Mutations in an antibody Fv designed against an Edwardsiella tarda excisionase-like protein

The target is the excisionase-like protein of Edwardsiella tarda: MQKLLKLKEWNEQQPVKRCYGYILKAIKRGDIFPPPIKFGKEWCFEEKATYRMLTKRTSLMERINGETKKQRQ

The starting Fv, numbered sequentially along each chain, is: VH: EVQLVESGGGLVKPGGSLKLSCAASGFTVSSYNMSWVRQTPEKRLEWVAMIVGGSSTTYYPDSVKGRFTISRDNAKNTLYLQMSSLRSEDTAMYYCARHTLFLIMDYWGQGTLVTVSA VL: DIQMTQSPASQSASLGESVTITCLASQTVGSQLAWYQQKPGKSPQLLIYAASTLADGVPSRFSGSGSGTKFSFKISSLQAEDFVSYYCQQLFDGPLTFGGGTKLEIK

Predicted starting complex, target first:
């Protein structure tokens, strides 16, 4: 069973809700699987899309540190 | 067994209208993203409509937007494509297809031929 | 819209040879690319998704590779039933566009 959810609807179904900026960065990093598709200005997610298995606590800290690291230049 | 059977194709003059049907069996149409894809006489494939599973959300390419409407009847387990303001370039074999993971199209019907000719 | 340029448009080859078909996307599509086979008089059938993953039941002589804008589809050790048409499709950004197709003909 394959349905598409808009970003807000998909986020509401996740165990931990995130802000738009976080989700957009996760999309760009490829942390969401299956990857969402863009229709016009809307991001559409498969209902079963989740953060990847490799995004457990250590990977989450790595993503946060990666953002700070890029800002340091 | 999953099956998709299109019908309603035929010969239509430019400016005319036609409604295609896609009868589905072996699955619930409203639970899946469903699309219409057409194949021109030159054998090019063009996606022309999608309806999102569990909602009324639809998407179209600019080439048919405003002229084509995808819909479904959940009680009849049937997908539709309402076409209006038809042009000669709309001449094609029209397939309905079911999407699965990654939006790939795992089941296609046999197609129904639409010919738009003066 | 993302345009998919598929080449060659036609290709002749002999049984047992290998062929490679290419699709170029006008913008990145990541790895969200599928390959379909279409036999004469039939609808397309999925062969490969996510650029390189074989669909269930597809023989291992079929393979796909690539990411971003350049994708390749290869058939090794051509069988008689492989001399049909092939299409790529991007599934990254709507509209969901197809390549122009490749007809494979036996020499």
């Amino acid at each position: 069973m394959q349905k598409l959810l808009k970003l807000k609807e998909w986020n509401e179904q996740q165990p931990v809700k995130r802000c738009y900026g976080y989700i957009l960065k996760a999309i760009k990093r490829g942390d969401i699987f299956p990857p969402p598709i863009k229709f016009g200005k809307e991001w559409c997610f498969e209902e079963k899309a989740t953060y990847r298995m490799l995004t457990k606590r250590t990977s989450l800290m790595e993503r946060i540190n990666g953002e700070t690291k890029k800002q340091r230049q | 067994e999953v099956q998709l059977v299109e019908s309603g194709g035929g010969l239509v003059k430019p400016g005319g209208s036609l409604k295609l049907s896609c009868a589905a069996s072996g699955f619930t149409v409203s639970s899946y993203n469903m699309s219409w894809v057409r194949q021109t006489p030159e054998k090019r494939l063009e996606w022309v409509a999608m309806i999102v599973g569990g909602s009324s959300t639809t998407y179209y390419p600019d080439s048919v937007k405003g002229r084509f409407t995808i819909s479904r009847d959940n009680a009849k387990n049937t997908l539709y494509l309402q076409m209006s303001s038809l042009r000669s370039e709309d001449t094609a074999m029209y397939y309905c297809a079911r999407h699965t993971l990654f939006l790939i199209m795992d089941y296609w019907g046999q197609g129904t031929l639409v010919t738009v000719s003066a | 819209d993302i345009q998919m340029t598929q080449s060659p448009a036609s290709q002749s080859a002999s049984l047992g040879e290998s062929v490679t078909i290419t699709c170029l996307a006008s913008q990145t599509v990541g790895s969200q690319l599928a390959w379909y086979q279409q036999k004469p008089g039939k609808s397309p059938q999925l062969l490969i998704y996510a650029a390189s993953t074989l669909a269930d039941g597809v023989p291992s002589r079929f393979s796909g590779s690539g990411s971003g804008t350049k994708f390749s589809f290869k058939i090794s050790s051509l069988q008689a039933e492989d001399f049909v048409s092939y299409y790529c499709q991007q599934l990254f950004d709507g509209p969901l566009t197809f390549g122009g197709g490749t007809k494979l003909e036996i020499k």

All structures and binding effects described here are computed, and none is measured.

Design 1 combines VH L103F with VL G30I/G94S, and the predicted effect is strongly positive. In CDR-H3, Phe103 rests on target Leu4 and Ile37 as leucine did, and may fill this hydrophobic site better. In CDR-L1, Ile30 reaches target Lys28 and Pro35, where glycine had no stable contact. In CDR-L3, Ser94 keeps the main-chain hydrogen bond to target Lys38, adds bonds to the backbone of Lys38 and Gly40, and touches Phe39. VH Asn33 loses its bonds to target Gln2. The credit cannot be divided, and all three mutations pass into the baseline.

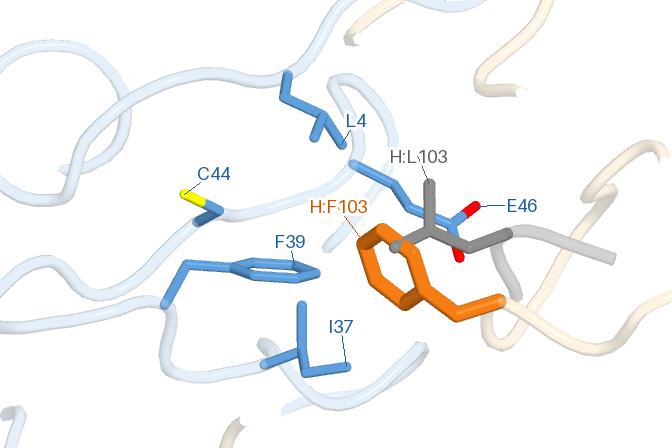
VH L103F near target Leu4 and Ile37, with the old side chain gray, the new one orange and target residues blue. These views use one predicted model apiece and draw its polar contacts as dashes; the text counts only contacts that most of the models share.

Design 2, VH N33S/F103L with VL Q32N, is far less likely to bind than the baseline, by the model. The shorter side chains keep similar contacts: VH Ser33 grazes target Leu4, VH Leu103 meets Leu4 and Ile37, and VL Asn32 meets Pro35. VL Ile30 loses target Pro35. Looser packing is plausible, but the contacts hardly explain so large a drop.

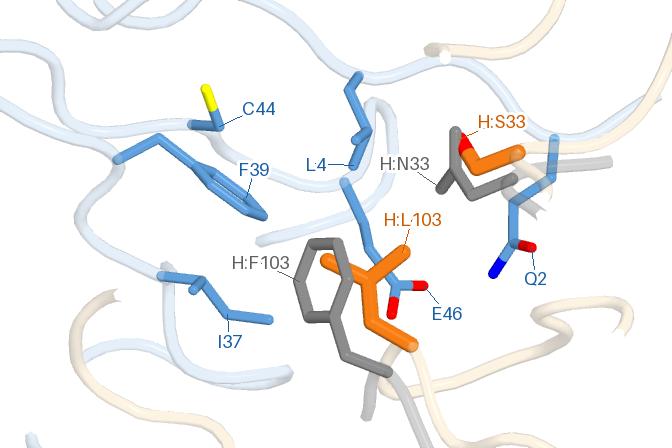
VH N33S/F103L with target Gln2, Leu4 and Ile37.

Design 3 carries VH L101T/D106K in CDR-H3, with a positive predicted effect. Leu101 only brushed target Gln2, Pro34, Glu46 and Lys48, whereas Thr101 hydrogen-bonds to Glu46. A small hydroxyl side chain probably suits this largely polar patch. VH residue 106 has no persistent target contact before or after, so its share is unknown. Both mutations join the baseline.

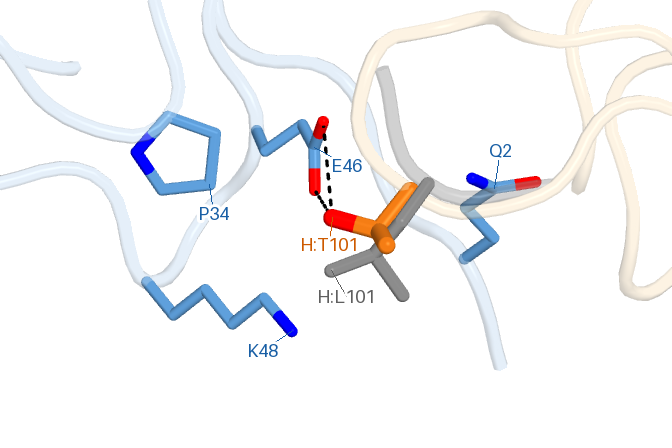
VH L101T among target Gln2, Pro34, Glu46 and Lys48.

For design 4, VH T101L with VL L91G/S94A, the predicted effect is strongly negative. VH Leu101 trades the bond to target Glu46 for contact with Pro34. VL Ala94 keeps its main-chain bond but loses serine's additional bonds to target Lys38 and Gly40. VL residue 91 only skims target Ile37 either way, yet VL Leu96 loses Ile37 and Phe39, suggesting that Leu91 may brace the loop.

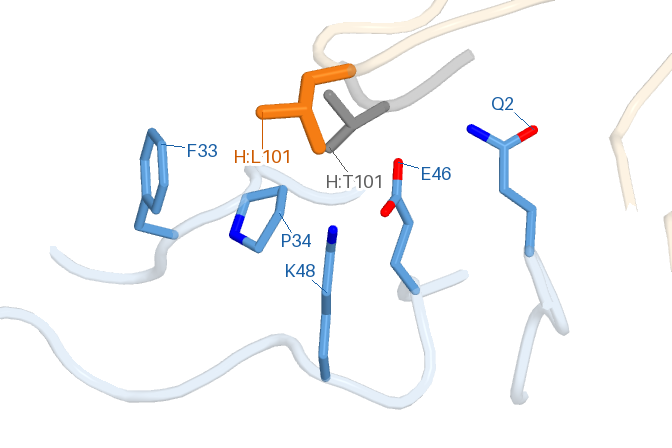
VH T101L near target Pro34 and Glu46.

Design 5, VH N33H/T101H with VL Q32F, is much less likely to bind, by the model. Rings replace three polar side chains that met target Leu4, Glu46 and Pro35, respectively. Crowding is possible, but no reliable pose emerges to test the idea.

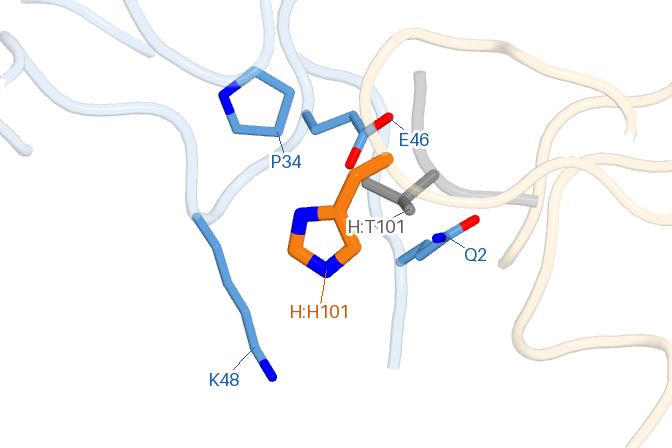
VH T101H with target Gln2, Pro34, Glu46 and Lys48.

Design 6 pairs VH F102V with VL L91V, and its predicted effect is negative. VH Val102 retains the main-chain bond to target Glu46 but gives up the ring's contacts with Phe33, Pro34 and Pro35. Aromatic rings pack well against proline, so this loss probably matters. VL Val91 remains marginal to target Ile37, while VL Leu96 loses Phe39.

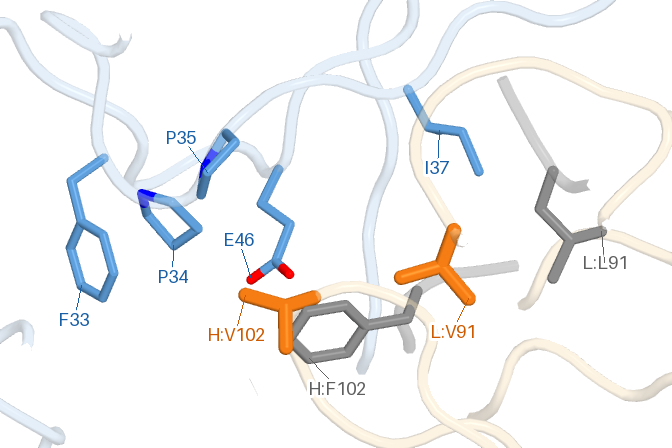
VH F102V and VL L91V with target Phe33, Pro34, Pro35 and Ile37.

With VH Y59L/T101Y and VL S94N, design 7 has a large negative predicted effect. The replaced residues hydrogen-bonded to target Glu42, Glu46, and the backbone of Lys38 and Gly40, respectively. Disturbing all three sites may be too much, although the pose is too uncertain to reveal new contacts.

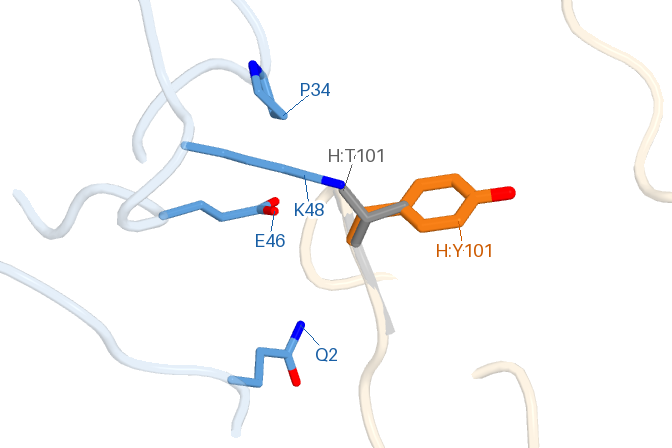
VH T101Y, overlaid on the earlier design's pose, near target Pro34 and Glu46.

The model rates design 8, VH T101L/F103L with VL I30G, far less likely to bind. These reversions cost the bond from VH Thr101 to target Glu46 and the contact of VL Ile30 with Lys28. VH Leu101 touches target Pro34, and VH Leu103 adds Phe39 and a main-chain bond to Glu46, apparently without compensating.

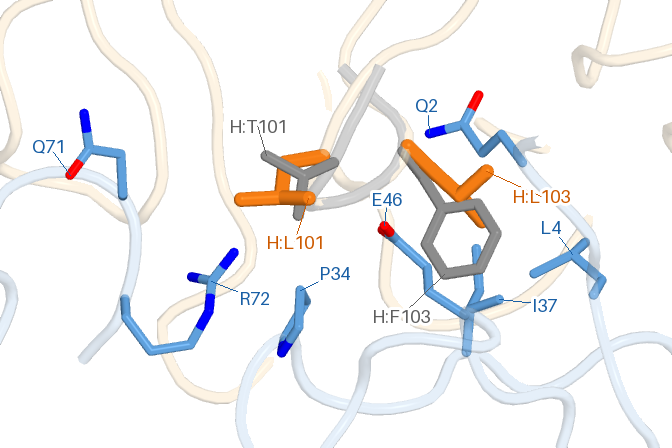
VH T101L/F103L near target Leu4, Ile37 and Glu46, with the old binder overlaid on the new pose.

In design 9, VH S31V/F103Y, the predicted effect is negative. Val31, in CDR-H1, stays on target Met1 but loses the main-chain bond to Gln2. Tyr103 keeps target Leu4 and Ile37 and gains bonds to the backbone of Cys44 and Glu46. These may not repay the cost of burying a hydroxyl, or the fault may lie with Val31.

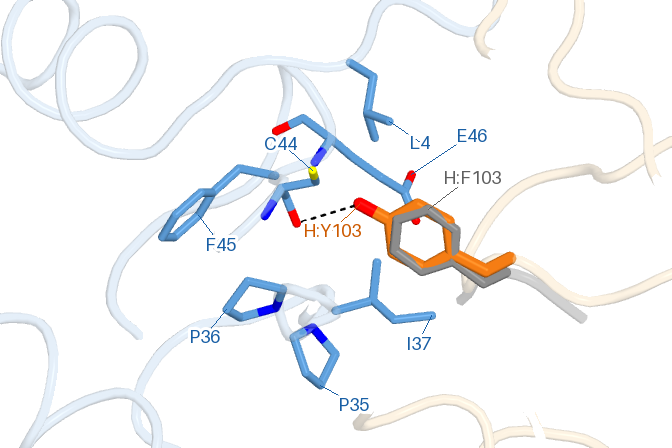
VH F103Y with target Leu4, Ile37, Cys44 and Glu46.

Design 10, VH Y32I with VL F92Y/S94E, is less likely to bind, by the model. VH Ile32 still touches target Gln2. VL Tyr92 keeps target Trp43 but leaves Ile27, and VL Glu94 keeps the bond to Gly40 but loses one to the Lys38 backbone. Bonds from VH Tyr59 to target Glu42 and VH Thr100 to Gln2 also disappear, so the cost may be dispersed.

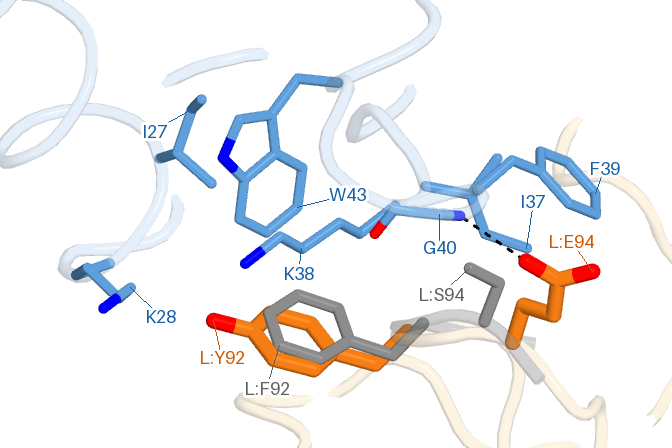
VL F92Y/S94E with target Ile27, Lys38, Gly40 and Trp43.

The predicted effect of design 11, VH F103A with VL F92I, is sharply negative. VH Ala103 keeps target Ile37 but not Leu4, and VL Ile92 keeps Trp43 but not Ile27. VL Leu96 also loses target Ile37 and Phe39. Removing both rings probably leaves the hydrophobic interface underfilled.

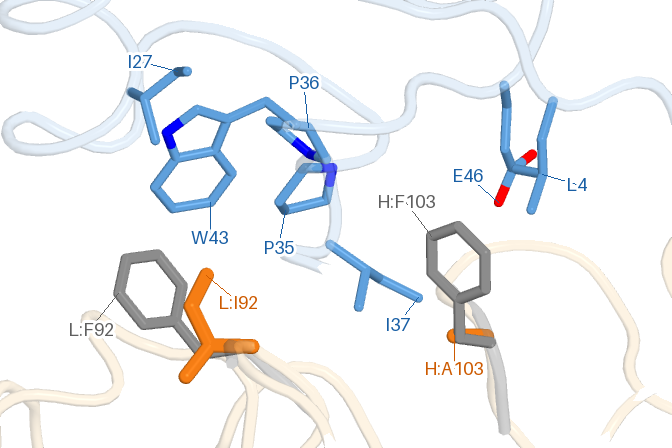
VH F103A and VL F92I with target Leu4, Ile27, Ile37 and Trp43.

Design 12 carries VH N33S/F103L and is predicted to be less likely to bind. Ser33 exchanges packing on target Leu4 for hydrogen bonds to Gln2. Leu103 touches target Leu4, Ile37 and Phe39, while VL Leu96 loses Ile37. The result fits a preference for phenylalanine at VH 103, without isolating it.

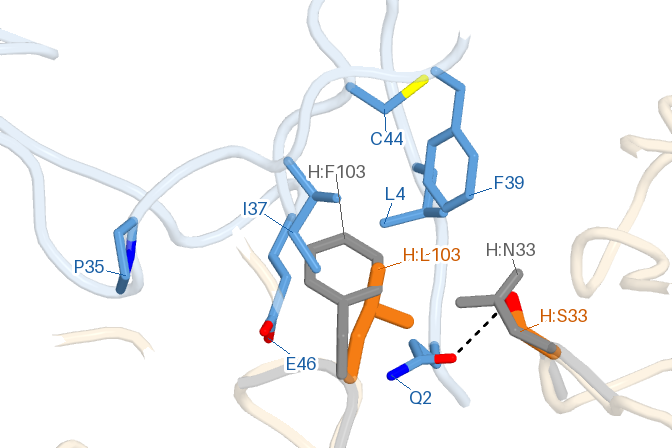
VH N33S/F103L with target Gln2, Leu4, Ile37 and Phe39.

Design 13, VL L91V/L96Y, has a strongly negative predicted effect. Val91, like leucine, scarcely meets target Ile37. Tyr96 keeps target Phe39 and bonds to the Lys38 backbone, but gives up Ile37, and VH Tyr59 loses its bond to Glu42. The larger, more polar residue may fit this hydrophobic spot poorly.

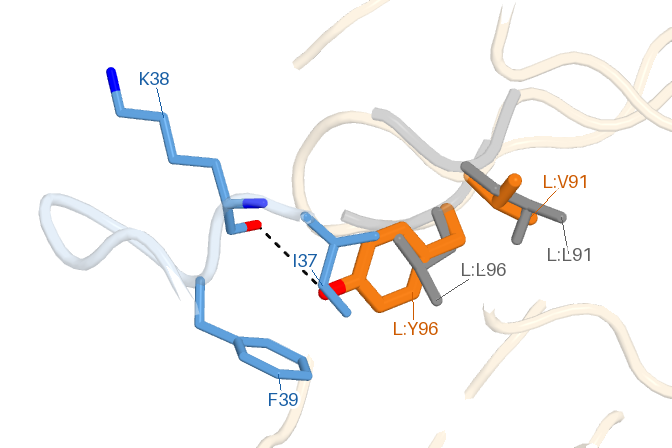
VL L91V/L96Y with target Ile37, Lys38 and Phe39.

By the model, design 14, VH Y59F/F103P, is far less likely to bind. Phe59, in CDR-H2, contacts target Phe39 and Cys44 but lacks the hydroxyl that bonded to Glu42. Pro103 retains only target Ile37. Proline may also distort CDR-H3, since VH Thr101 loses its bond to target Glu46 and VH Phe102 loses Pro35.

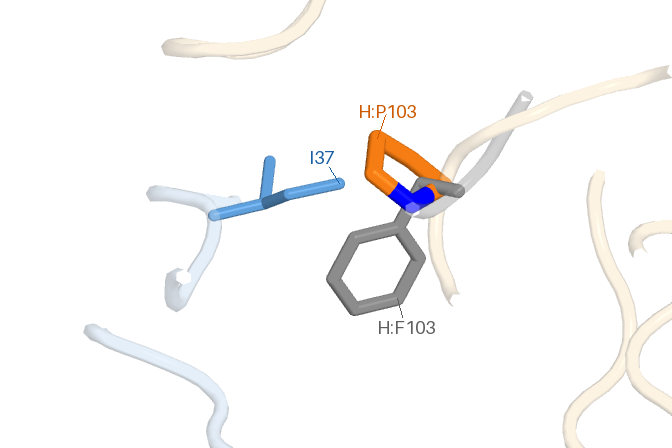
VH F103P beside target Ile37, with the old binder overlaid on the new pose.

For design 15, VH G54T with VL I30T/D93W, the predicted effect is negative. VH Thr54 packs against target Met1 and Lys3, where glycine only grazed Met1. VL Thr30 and Trp93 retain contact with target Lys28 and Lys38, respectively. The contacts do not explain the decline.

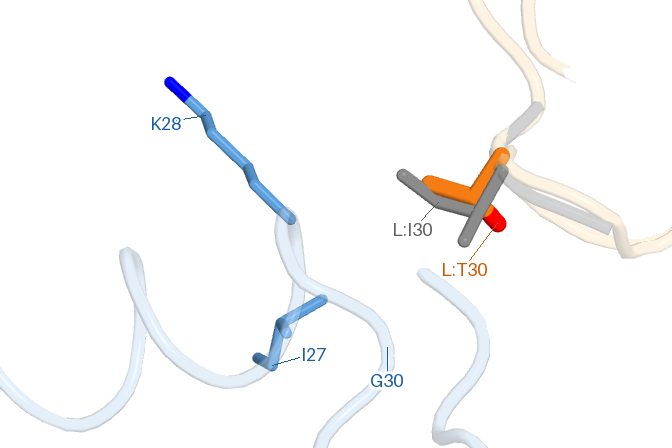
VL I30T near target Ile27, Lys28 and Gly30.

Design 16 joins VH M50Y to VL I30E and is less likely to bind, by the model. VH Tyr50 keeps target Phe39 and adds Leu4. VL Glu30 lies against target Lys28 without forming a salt bridge. Isoleucine may better match the lysine's hydrocarbon stem, though the cause is unclear.

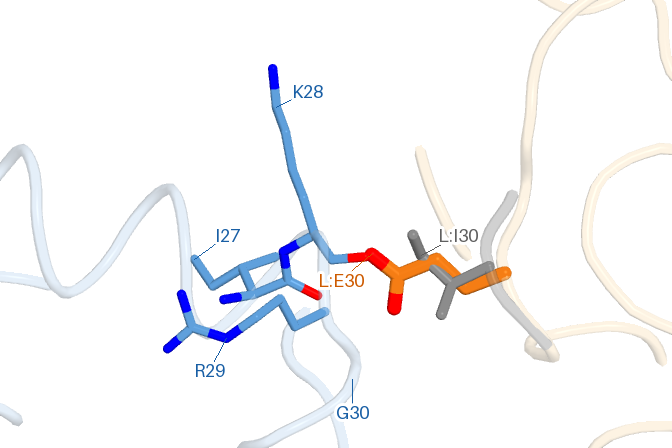
VL I30E near target Ile27, Lys28 and Arg29.

Design 17, VH T101D with VL Q32N/L91V, has a negative predicted effect. VH Asp101 forms a salt bridge with target Lys48, but replaces the bond to Glu46 with a close, probably repulsive, pairing of negative charges. VL Asn32 still meets target Pro35 and VL Val91 still skims Ile37, while VL Leu96 loses Phe39.

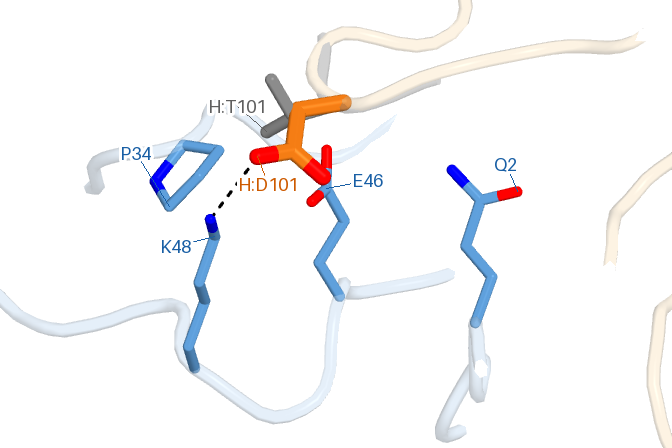
VH T101D with target Glu46 and Lys48.

The best design overall is design 3, carrying VH L101T/L103F/D106K and VL G30I/G94S. It is predicted to be far more likely to bind than the starting Fv, with moderate confidence in its modelled interface.

Its sequence is: VH: EVQLVESGGGLVKPGGSLKLSCAASGFTVSSYNMSWVRQTPEKRLEWVAMIVGGSSTTYYPDSVKGRFTISRDNAKNTLYLQMSSLRSEDTAMYYCARHTTFFIMKYWGQGTLVTVSA VL: DIQMTQSPASQSASLGESVTITCLASQTVISQLAWYQQKPGKSPQLLIYAASTLADGVPSRFSGSGSGTKFSFKISSLQAEDFVSYYCQQLFDSPLTFGGGTKLEIK

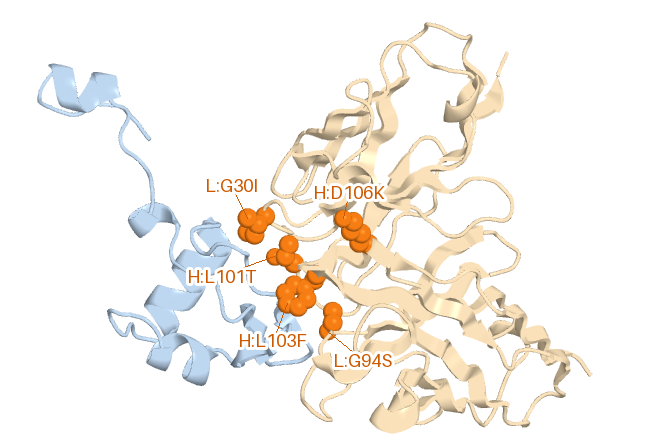
The final complex, with the target pale blue, the binder pale orange and side chains that differ from the start as orange spheres.

The predictions favor hydrophobic coverage of this target, though no mutation was tested alone. Phenylalanines serve at VH 103 against target Leu4 and Ile37, at VH 102 against Phe33, Pro34 and Pro35, and at VL 92 against Ile27 and Trp43. VH Trp47, Met50 and Tyr59 and VL Leu96 surround target Phe39, and VL Ile30 covers Lys28. At the polar sites, the model prefers neutral hydroxyls: VH Thr101 for target Glu46, VH Tyr59 for Glu42, and VL Ser94 for the backbone of Lys38 and Gly40, alongside main-chain pairing of CDR-L3 with Lys38. The predictions argue against shrinking the phenylalanines or VL Leu91, placing bulk or negative charge at VH 101, and trading hydrophobic fit for extra hydrogen bonds.